User: An arginine sits on a helix of my target, beside a strand of mostly hydrophobic residues. The protein is a transcriptional regulator from Comamonadaceae, and my binder is an antibody Fv.

Target: MPMELLRELVRRPLPCTLTSEADIDRLRVLRAAGYIVAMLPRPGSGSELGRVLAITAQGRELLAQLQENASA

Starting design: VH: QVQLLESGGKLVKPGGSLRLSCAASGFTISEYRMIWIRQAPGKGLEWISYISAFTDRAIYADSLMGRFTISRDNAKNSLYLQMNSLRTEDTAVYYCARYGDMPLSPDWYAEAIAHWGQGTLVTVSS VL: DIVMTQSPLSLPVTPGEPASISCRSSQSLLISEGYSLLEWYLQKPGQSPQLLIYLVSYRASGVPDRFSGSGSGTDFTLKISRVEAEDAGVYYCMQLGKVPYTFGGGTKVEIK

In silico complex, binder last:
């Protein structure tokens, strides 16, 4: 599920803003894994906004590997 | 209160091995990217490696490939650096650091390396 | 690897005067429109490094507003508007945009 969001982010102009609680949770996982750069609200804060600044080289490499495996 | 305490630094002969520990308190170590950085005496800072949050994926500086292994033990809330085939140029203070949330605005926070341990000295000498 | 070059290597400063430290990267640090992963640290004598600035220009919590960061692409600057005695130490820039993460060589700020 976080990988589906990473694929979607590749197609969007960055920076971008996401406001869904589920998307923010996915962004936390992606950022903690080192696949994106993002500004995110603290869990339990009053903020509901997440801003994705970039996809990292590690994130792009993972997406390329997943596309390669799927094509093969 | 976030604290990081490195330990295990000592005098080791070239070719030897050593494991450094970093005890974390005030946060859950598995939720943050954790980093090792070293500083040779009288020299600048050098990034060594990080381990990803949740997934234990590790990335290393190219110059250290194959000799060092980063890991963590979530039950002990601790980070480790296993160093093998040590060389005199590995002599340094080794710092443990957390790459994670920085509460820098009311609405958002970003990741930065804001929390560092005090360091532990490794001396590699005959 | 991205090489980070700092200048000057040593910077003696009279208290109350401004200071400026340059950091230049061998490749662009832009990660998206208007953003670069560049941090500044101060290492006071006998201490661990402490974060001053992240994302080029954002001050870390507790850092006085006399510290400011600026720059884009490959050229970055840390400025101290009025140097105080407690600002003495070695300043490092660091890029986190591409592994391996790399530091500048450091700038030693000395109070005259």
């Amino acid at each position: 599920m976080p990988m589906e969001l990473l694929r979607e982010l590749v197609r969007r102009p960055l920076p971008c803003t996401l406001t869904s609680e589920a998307d923010i949770d996915r962004l936390r996982v992606l950022r903690a894994a080192g696949y994106i750069v993002a500004m995110l609200p603290r869990p339990g804060s009053g903020s509901e906004l997440g801003r994705v600044l970039a996809i990292t080289a590690q994130g792009r490499e993972l997406l390329a590997q997943l596309q390669e495996n799927a094509s093969a | 209160q976030v604290q990081l305490l490195e330990s295990g630094g000592k005098l080791v002969k070239p070719g030897g091995s050593l494991r450094l520990s970093c005890a974390a308190s005030g946060f859950t170590i598995s939720e943050y990217r954790m980093i090792w950085i070293r500083q040779a005496p009288g020299k600048g800072l050098e990034w060594i490696s990080y381990i990803s949050a949740f997934t234990d994926r590790a990335i290393y500086a190219d110059s250290l490939m194959g000799r060092f292994t980063i890991s963590r033990d979530n039950a002990k809330n601790s980070l480790y650096l296993q160093m093998n085939s040590l060389r005199t140029e590995d002599t340094a203070v080794y710092y443990c650091a957390r790459y994670g949330d920085m509460p820098l605005s009311p609405d958002w926070y970003a990741e930065a390396i804001a929390h560092w341990g005090q360091g532990t000295l490794v001396t590699v000498s005959s | 690897d991205i090489v980070m070059t700092q200048s000057p290597l040593s910077l003696p400063v009279t208290p109350g005067e401004p200071a400026s430290i340059s950091c230049r990267s061998s490749q662009s640090l832009l990660i998206s429109e208007g953003y670069s992963l560049l941090e500044w640290y101060l290492q006071k004598p006998g201490q661990s490094p402490q974060l001053l600035i992240y994302l080029v220009s954002y001050r870390a919590s507790g850092v006085p507003d006399r510290f400011s960061g600026s720059g884009s692409g490959t050229d970055f600057t840390l400025k101290i508007s009025r140097v105080e005695a407690e600002d003495a130490g070695v300043y490092y820039c660091m890029q986190l945009g591409k592994v391996p993460y790399t530091f500048g060589g450091g700038t030693k700020v000395e109070i005259k």

How do they meet?

Reply: Every structure and binding outcome here is a computational prediction, and none has been measured. Numbering is sequential along each chain, with HC and LC marking the binder's heavy and light chains.

That arginine, target R31, forms salt bridges with HC D101 and E111 in CDR-H3. The same loop reaches target M39, L40 and R42. CDR-H2 rests against target A32 and A33 on the helix, while CDR-L1 covers target V37, L53 and A54.

User: What does HC R33T do?

Reply: It scores below the starting design, which remains the running best. The CDR-H1 arginine hydrogen-bonds to the backbone of target R31. Threonine is probably too short to do that, but the variant's placement is too uncertain to tell.

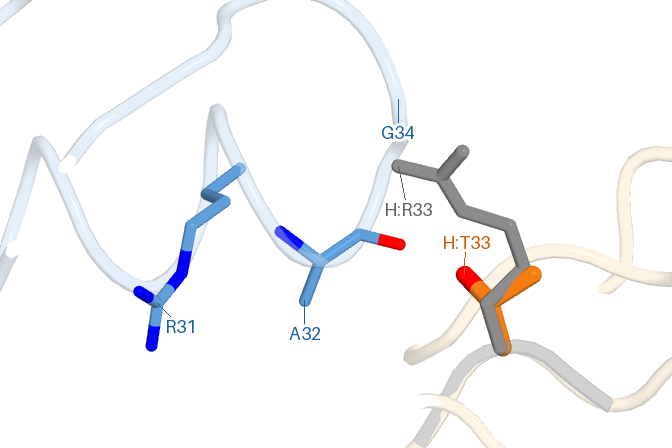
HC R33T laid onto the earlier pose, with the old side chain gray, the new one orange, and target R31, A32 and G34 blue. Only one of the repeated predictions is pictured each time, with dashes for its possible hydrogen bonds; some don't hold up in repeat predictions, and the text doesn't count them.

User: What about HC A110F + LC I31W?

Reply: Predicted affinity is higher, making this the running best. HC A110 only grazes the target, whereas phenylalanine lies against target V37, A38 and M39, plausibly burying that hydrophobic strand. LC W31 keeps isoleucine's partners, target V37 and A54, and LC E33 gains a salt bridge to target R51. The mutations arrive together, so neither gets sole credit.

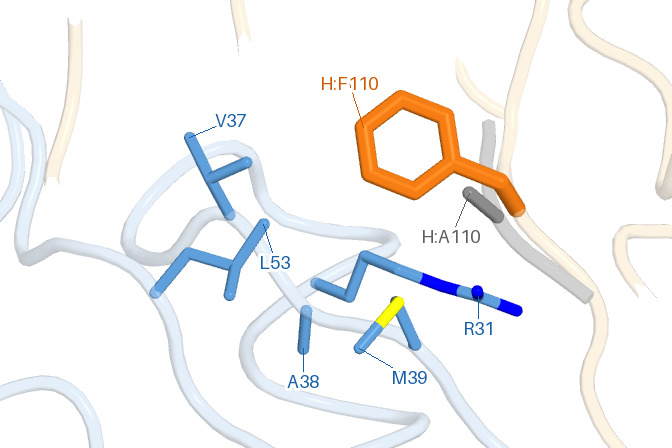
HC A110F with target R31, V37, A38, M39 and L53.

User: And HC D107F on top of those?

Reply: It scores about level with the running best and is not kept. Aspartate makes only glancing contact. Phenylalanine meets target S47 and forms a backbone hydrogen bond with target R42, but HC Y109 loses its backbone bond to target R31. Gains and losses may cancel.

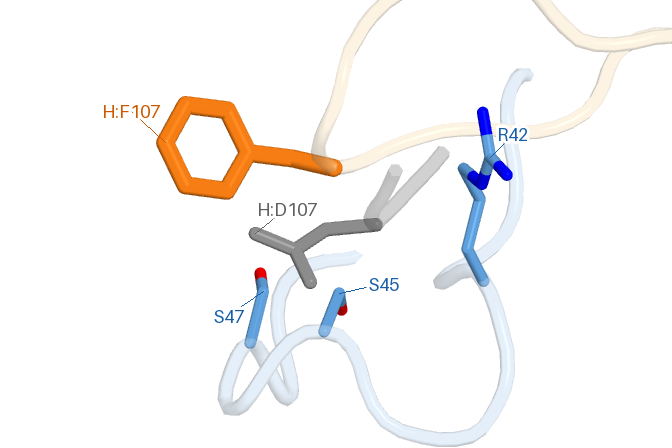
HC D107F with target R42, S45 and S47.

User: How does HC E31L fare?

Reply: It scores far below the running best, so glutamate stays. That residue merely brushes target A32, and the leucine variant cannot be placed reliably. The contacts don't explain so large a drop.

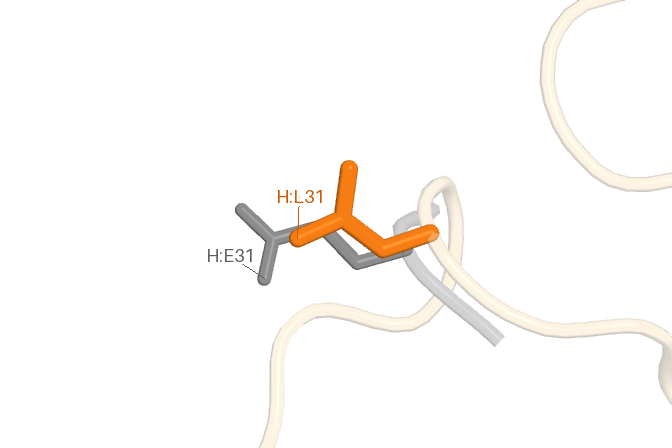
HC E31L, with no target residue near enough to draw.

User: What happens with HC W108F + LC E33Q?

Reply: Predicted affinity is lower, and both are dropped. Phenylalanine still touches target M39, but gives up tryptophan's contact with target R51 and its hydrogen bond to the target L49 backbone. Neutral glutamine stays against target P15 but loses the salt bridge to R51. Either mutation could be responsible.

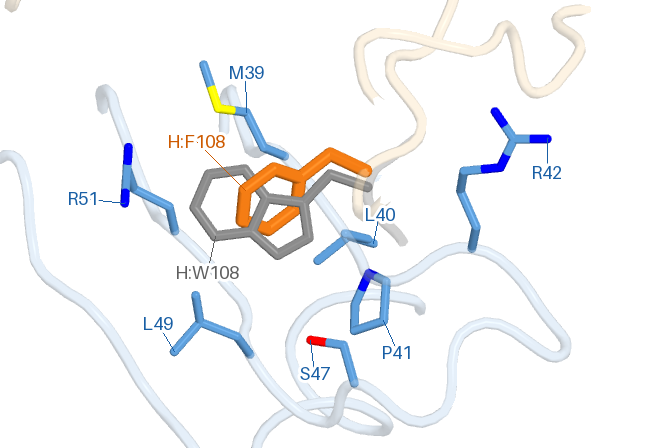
HC W108F with target M39, L40, L49 and R51.

User: What about LC Y35N?

Reply: Predicted affinity is essentially unchanged, and tyrosine is retained. Its ring lies against target M39 and L53, while asparagine hardly reaches L53. HC R57 also loses a hydrogen bond to the target's own Y35. The ring's packing appears dispensable here.

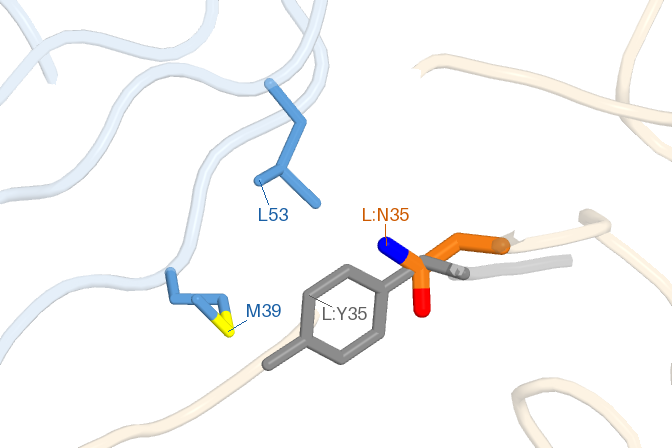
LC Y35N with target M39 and L53.

User: And LC Y35W?

Reply: This one scores below the running best and is set aside. Tryptophan keeps contact with target L53 but loses M39. Since asparagine gives up M39 without penalty, awkward bulk is a likelier cause than the missing contact.

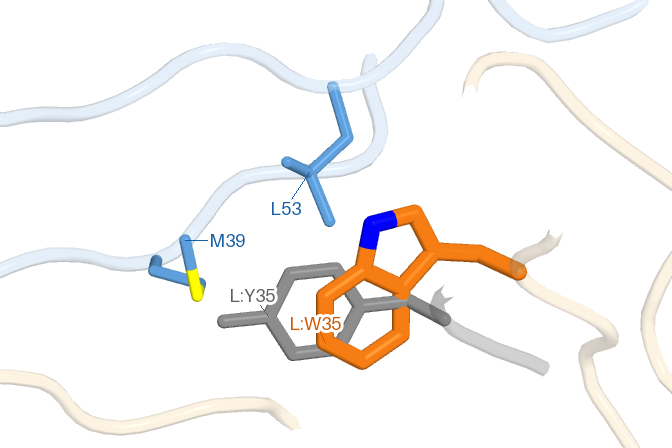
LC Y35W with target M39 and L53.

User: What does HC Y50F do?

Reply: Predicted affinity is lower, so tyrosine stays. It skims target G34 and Q58, whereas phenylalanine settles against Q58, and HC W108 loses its bond to the target L49 backbone. The hydroxyl may suit this polar spot, since the tyrosine hydrogen-bonds to target Q58 in the starting model.

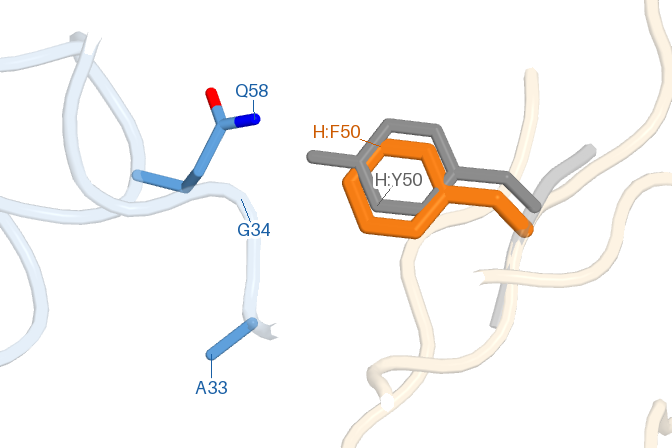
HC Y50F with target A33, G34 and Q58.

User: How about LC W31V?

Reply: It scores far above the running best and takes its place. Tryptophan contacts target V37 and A54; valine sits against target L53 and A54, and LC V99 now reaches target Q58. A compact hydrophobic residue may let the light chain seat better. This also suggests, without proving, that HC A110F drives the earlier paired gain.

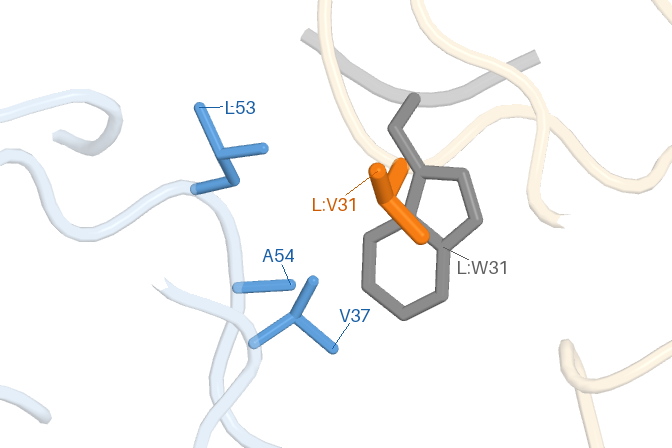
LC W31V with target V37, L53 and A54.

User: From there, what does HC E111D do?

Reply: Predicted affinity is much lower, and glutamate stays. Both acids lie against target R31 and form a salt bridge with it. However, HC Y50 and I59 lose contacts with target Q58, and LC V31 loses target L53. Perhaps the shorter side chain holds the arginine only by shifting the binder.

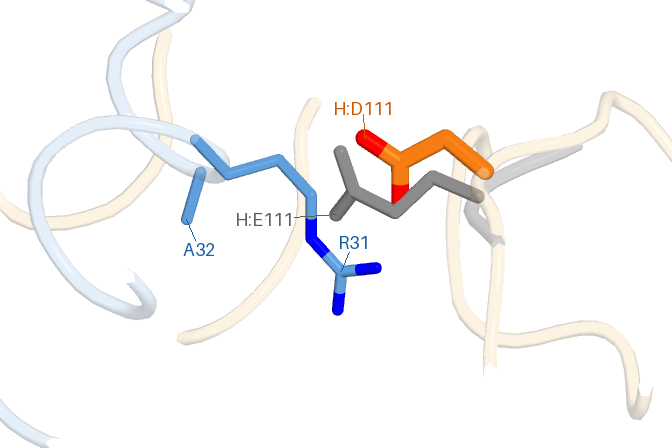
HC E111D with target R31 and A32.

User: And HC R33F?

Reply: That scores far below the running best and is discarded. Arginine here rests against target A32 and G34, while the phenylalanine variant has no dependable pose. As with threonine, the inference is that this helix end prefers a long, flexible hydrogen-bond donor.

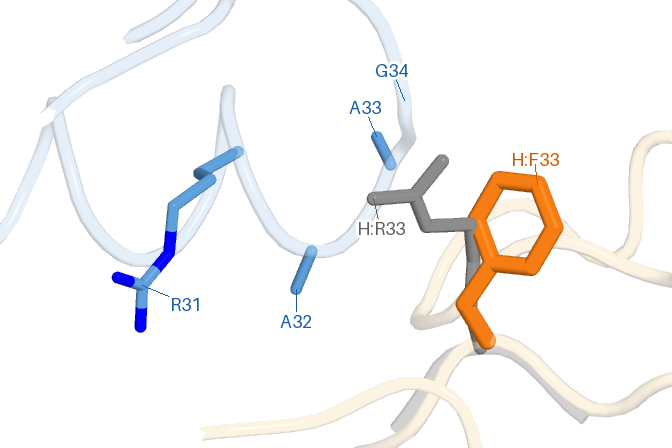
HC R33F with target R31, A32, A33 and G34.

User: What about HC E111P?

Reply: The running best holds, as predicted affinity is far lower. Proline still touches target R31 but cannot form glutamate's salt bridge, and it may distort the loop. HC R57 trades its bond to target Y35 for a salt bridge with target E61. Taken with the aspartate round, this suggests that the position needs glutamate's reach, and that charge alone is insufficient.

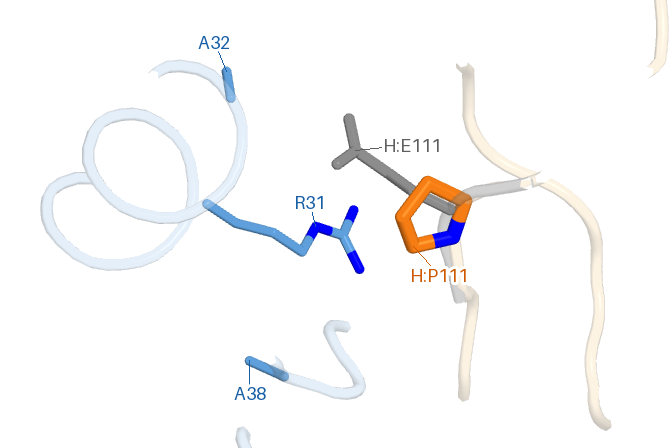
HC E111P with target R31, A32 and A38.

User: How does HC Y109F + HC F110W fare?

Reply: The pair scores far below the running best, and neither is kept. HC F109 preserves the backbone bonds to target R31 and L40 but, lacking a hydroxyl, loses the hydrogen bond to target R42. HC W110 extends beyond target V37 and A38 to M39 and L53, while LC V31 loses its own contact with target L53. Crowding, the missing hydroxyl or both could be responsible.

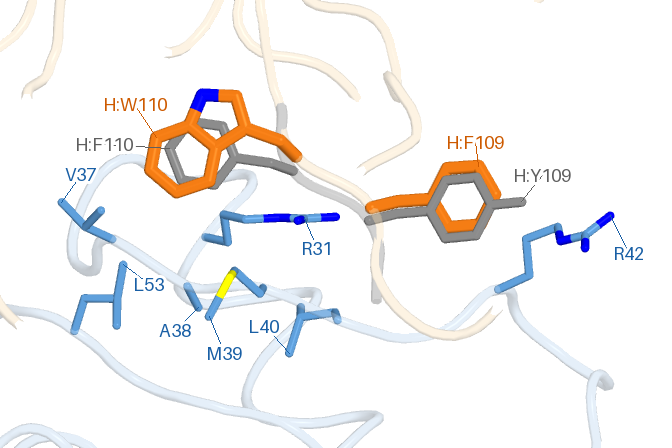
HC Y109F + HC F110W with target R31, V37, A38, M39, L40, R42 and L53.

User: What about HC E31S + HC R33Y?

Reply: Predicted affinity is much lower, so both are dropped. Serine, like glutamate, scarcely meets target A32. Tyrosine keeps arginine's contacts with target A32 and G34 and adds a backbone bond to A32, but CDR-H2 changes partners, losing hydrogen bonds to target Q58 and Y35 while gaining others. Both positions also fare poorly when mutated alone, so the blame cannot be assigned.

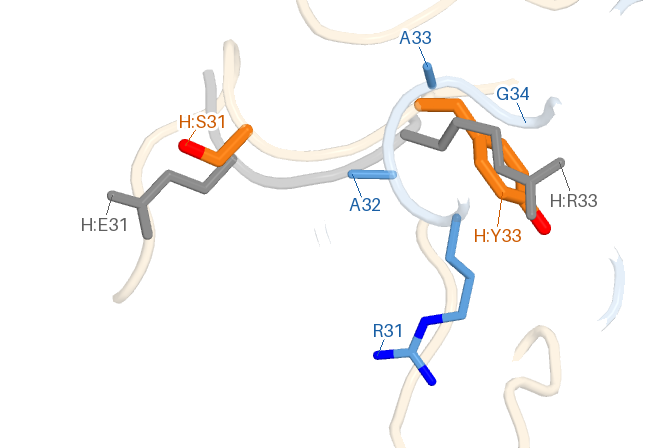
HC E31S + HC R33Y with target R31, A32, A33 and G34.

User: And HC S52I?

Reply: It scores far below the running best, so serine remains. Its hydroxyl hydrogen-bonds to the backbone of target A33. Isoleucine touches target A33 and Y35 but cannot make that bond, and HC F54, R57 and I59 all lose contacts. A small polar residue seems to fit best this close to the helix.

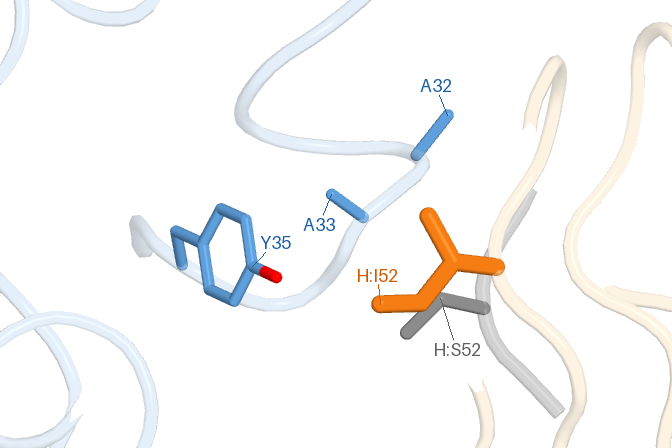
HC S52I with target A32, A33 and Y35.

User: What does HC Y109E do?

Reply: Predicted affinity is higher, and this becomes the running best. Glutamate gives up tyrosine's hydrogen bond to target R42 but still lies against it, and the backbone bonds to target R31 and L40 survive. It adds salt bridges with target R28 and R31, so negative charge probably suits this cluster of arginines better than a ring does.

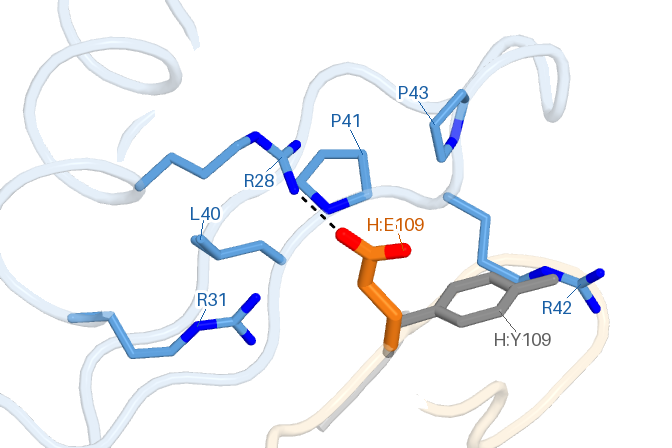
HC Y109E with target R28, R31, L40 and R42.

User: With that in place, what about HC A53Y?

Reply: It scores far below the running best and is not adopted. Alanine nestles against target A32, their backbones hydrogen-bonded. Tyrosine reaches target V29, but that backbone bond disappears, as does the bond from HC S52 to target A33. The large ring probably pries the loop off the helix.

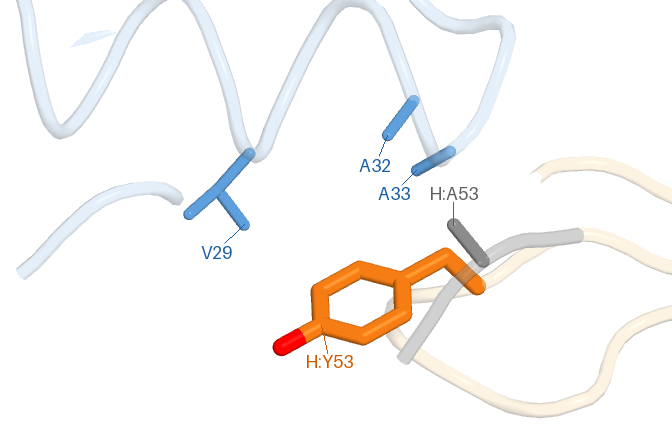
HC A53Y with target V29, A32 and A33.

User: How about HC Y50L + HC F54L?

Reply: Predicted affinity is far lower, and neither carries forward. HC Y50 lightly touches target A33, G34 and Q58, whereas leucine finds no lasting partner. HC L54 keeps phenylalanine's contact with target V29 but loses A32. The smaller side chains may cover the helix less well, though this round cannot separate their effects.

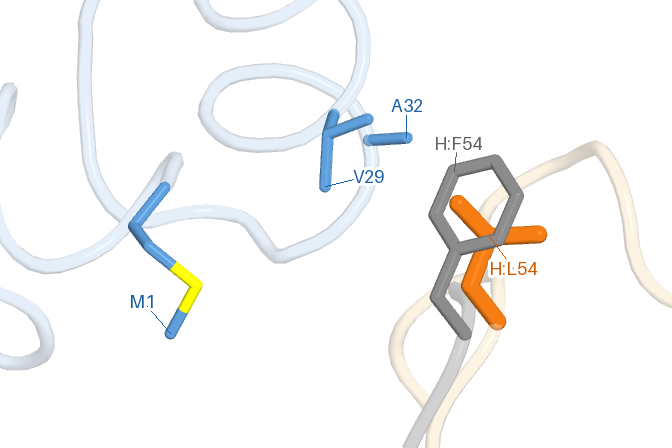
HC F54L with target M1, V29 and A32.

User: Which design comes out best overall?

Reply: The one carrying HC A110F + HC Y109E + LC I31V, with the valine reached by way of tryptophan. It scores far above the start, and its interface is predicted with confidence.

Final design: VH: QVQLLESGGKLVKPGGSLRLSCAASGFTISEYRMIWIRQAPGKGLEWISYISAFTDRAIYADSLMGRFTISRDNAKNSLYLQMNSLRTEDTAVYYCARYGDMPLSPDWEFEAIAHWGQGTLVTVSS VL: DIVMTQSPLSLPVTPGEPASISCRSSQSLLVSEGYSLLEWYLQKPGQSPQLLIYLVSYRASGVPDRFSGSGSGTDFTLKISRVEAEDAGVYYCMQLGKVPYTFGGGTKVEIK

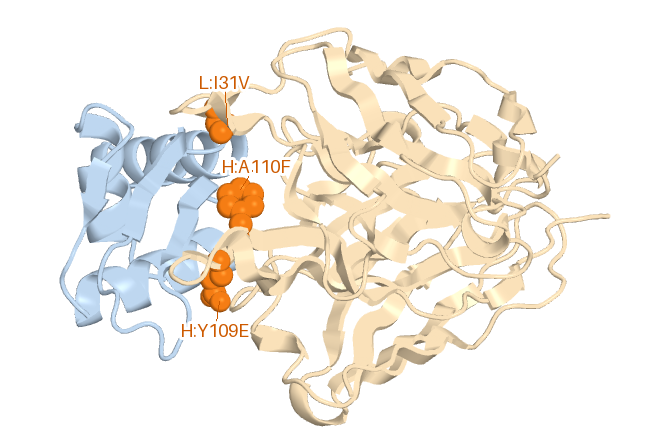
The whole final complex, with the target pale blue, the binder pale orange and the side chains that differ from the start as orange spheres.

User: So what does this target want from a binder?

Reply: The predictions favor acidic residues around target R31. In the final model, HC D101 forms a salt bridge with it, HC E109 pairs with both it and target R28, and HC E111 lies against it, though without its earlier salt bridge.

Along target V37 to M39 and around L53, they favor hydrophobic residues of suitable size: phenylalanine at HC 110, probably tryptophan at HC 108, and valine over tryptophan at LC 31. Against target A32 and A33, they favor small residues that allow hydrogen bonds to the backbone, HC S52 and A53, flanked by HC R33, Y50 and probably F54.

They disfavor bulk at HC 52 and 53, tryptophan at LC 31 or 35, and the tested replacements of HC E31, R33, Y50 and E111. Extra packing is a poor trade in these models when it displaces the hydrogen bonds along the target's helix.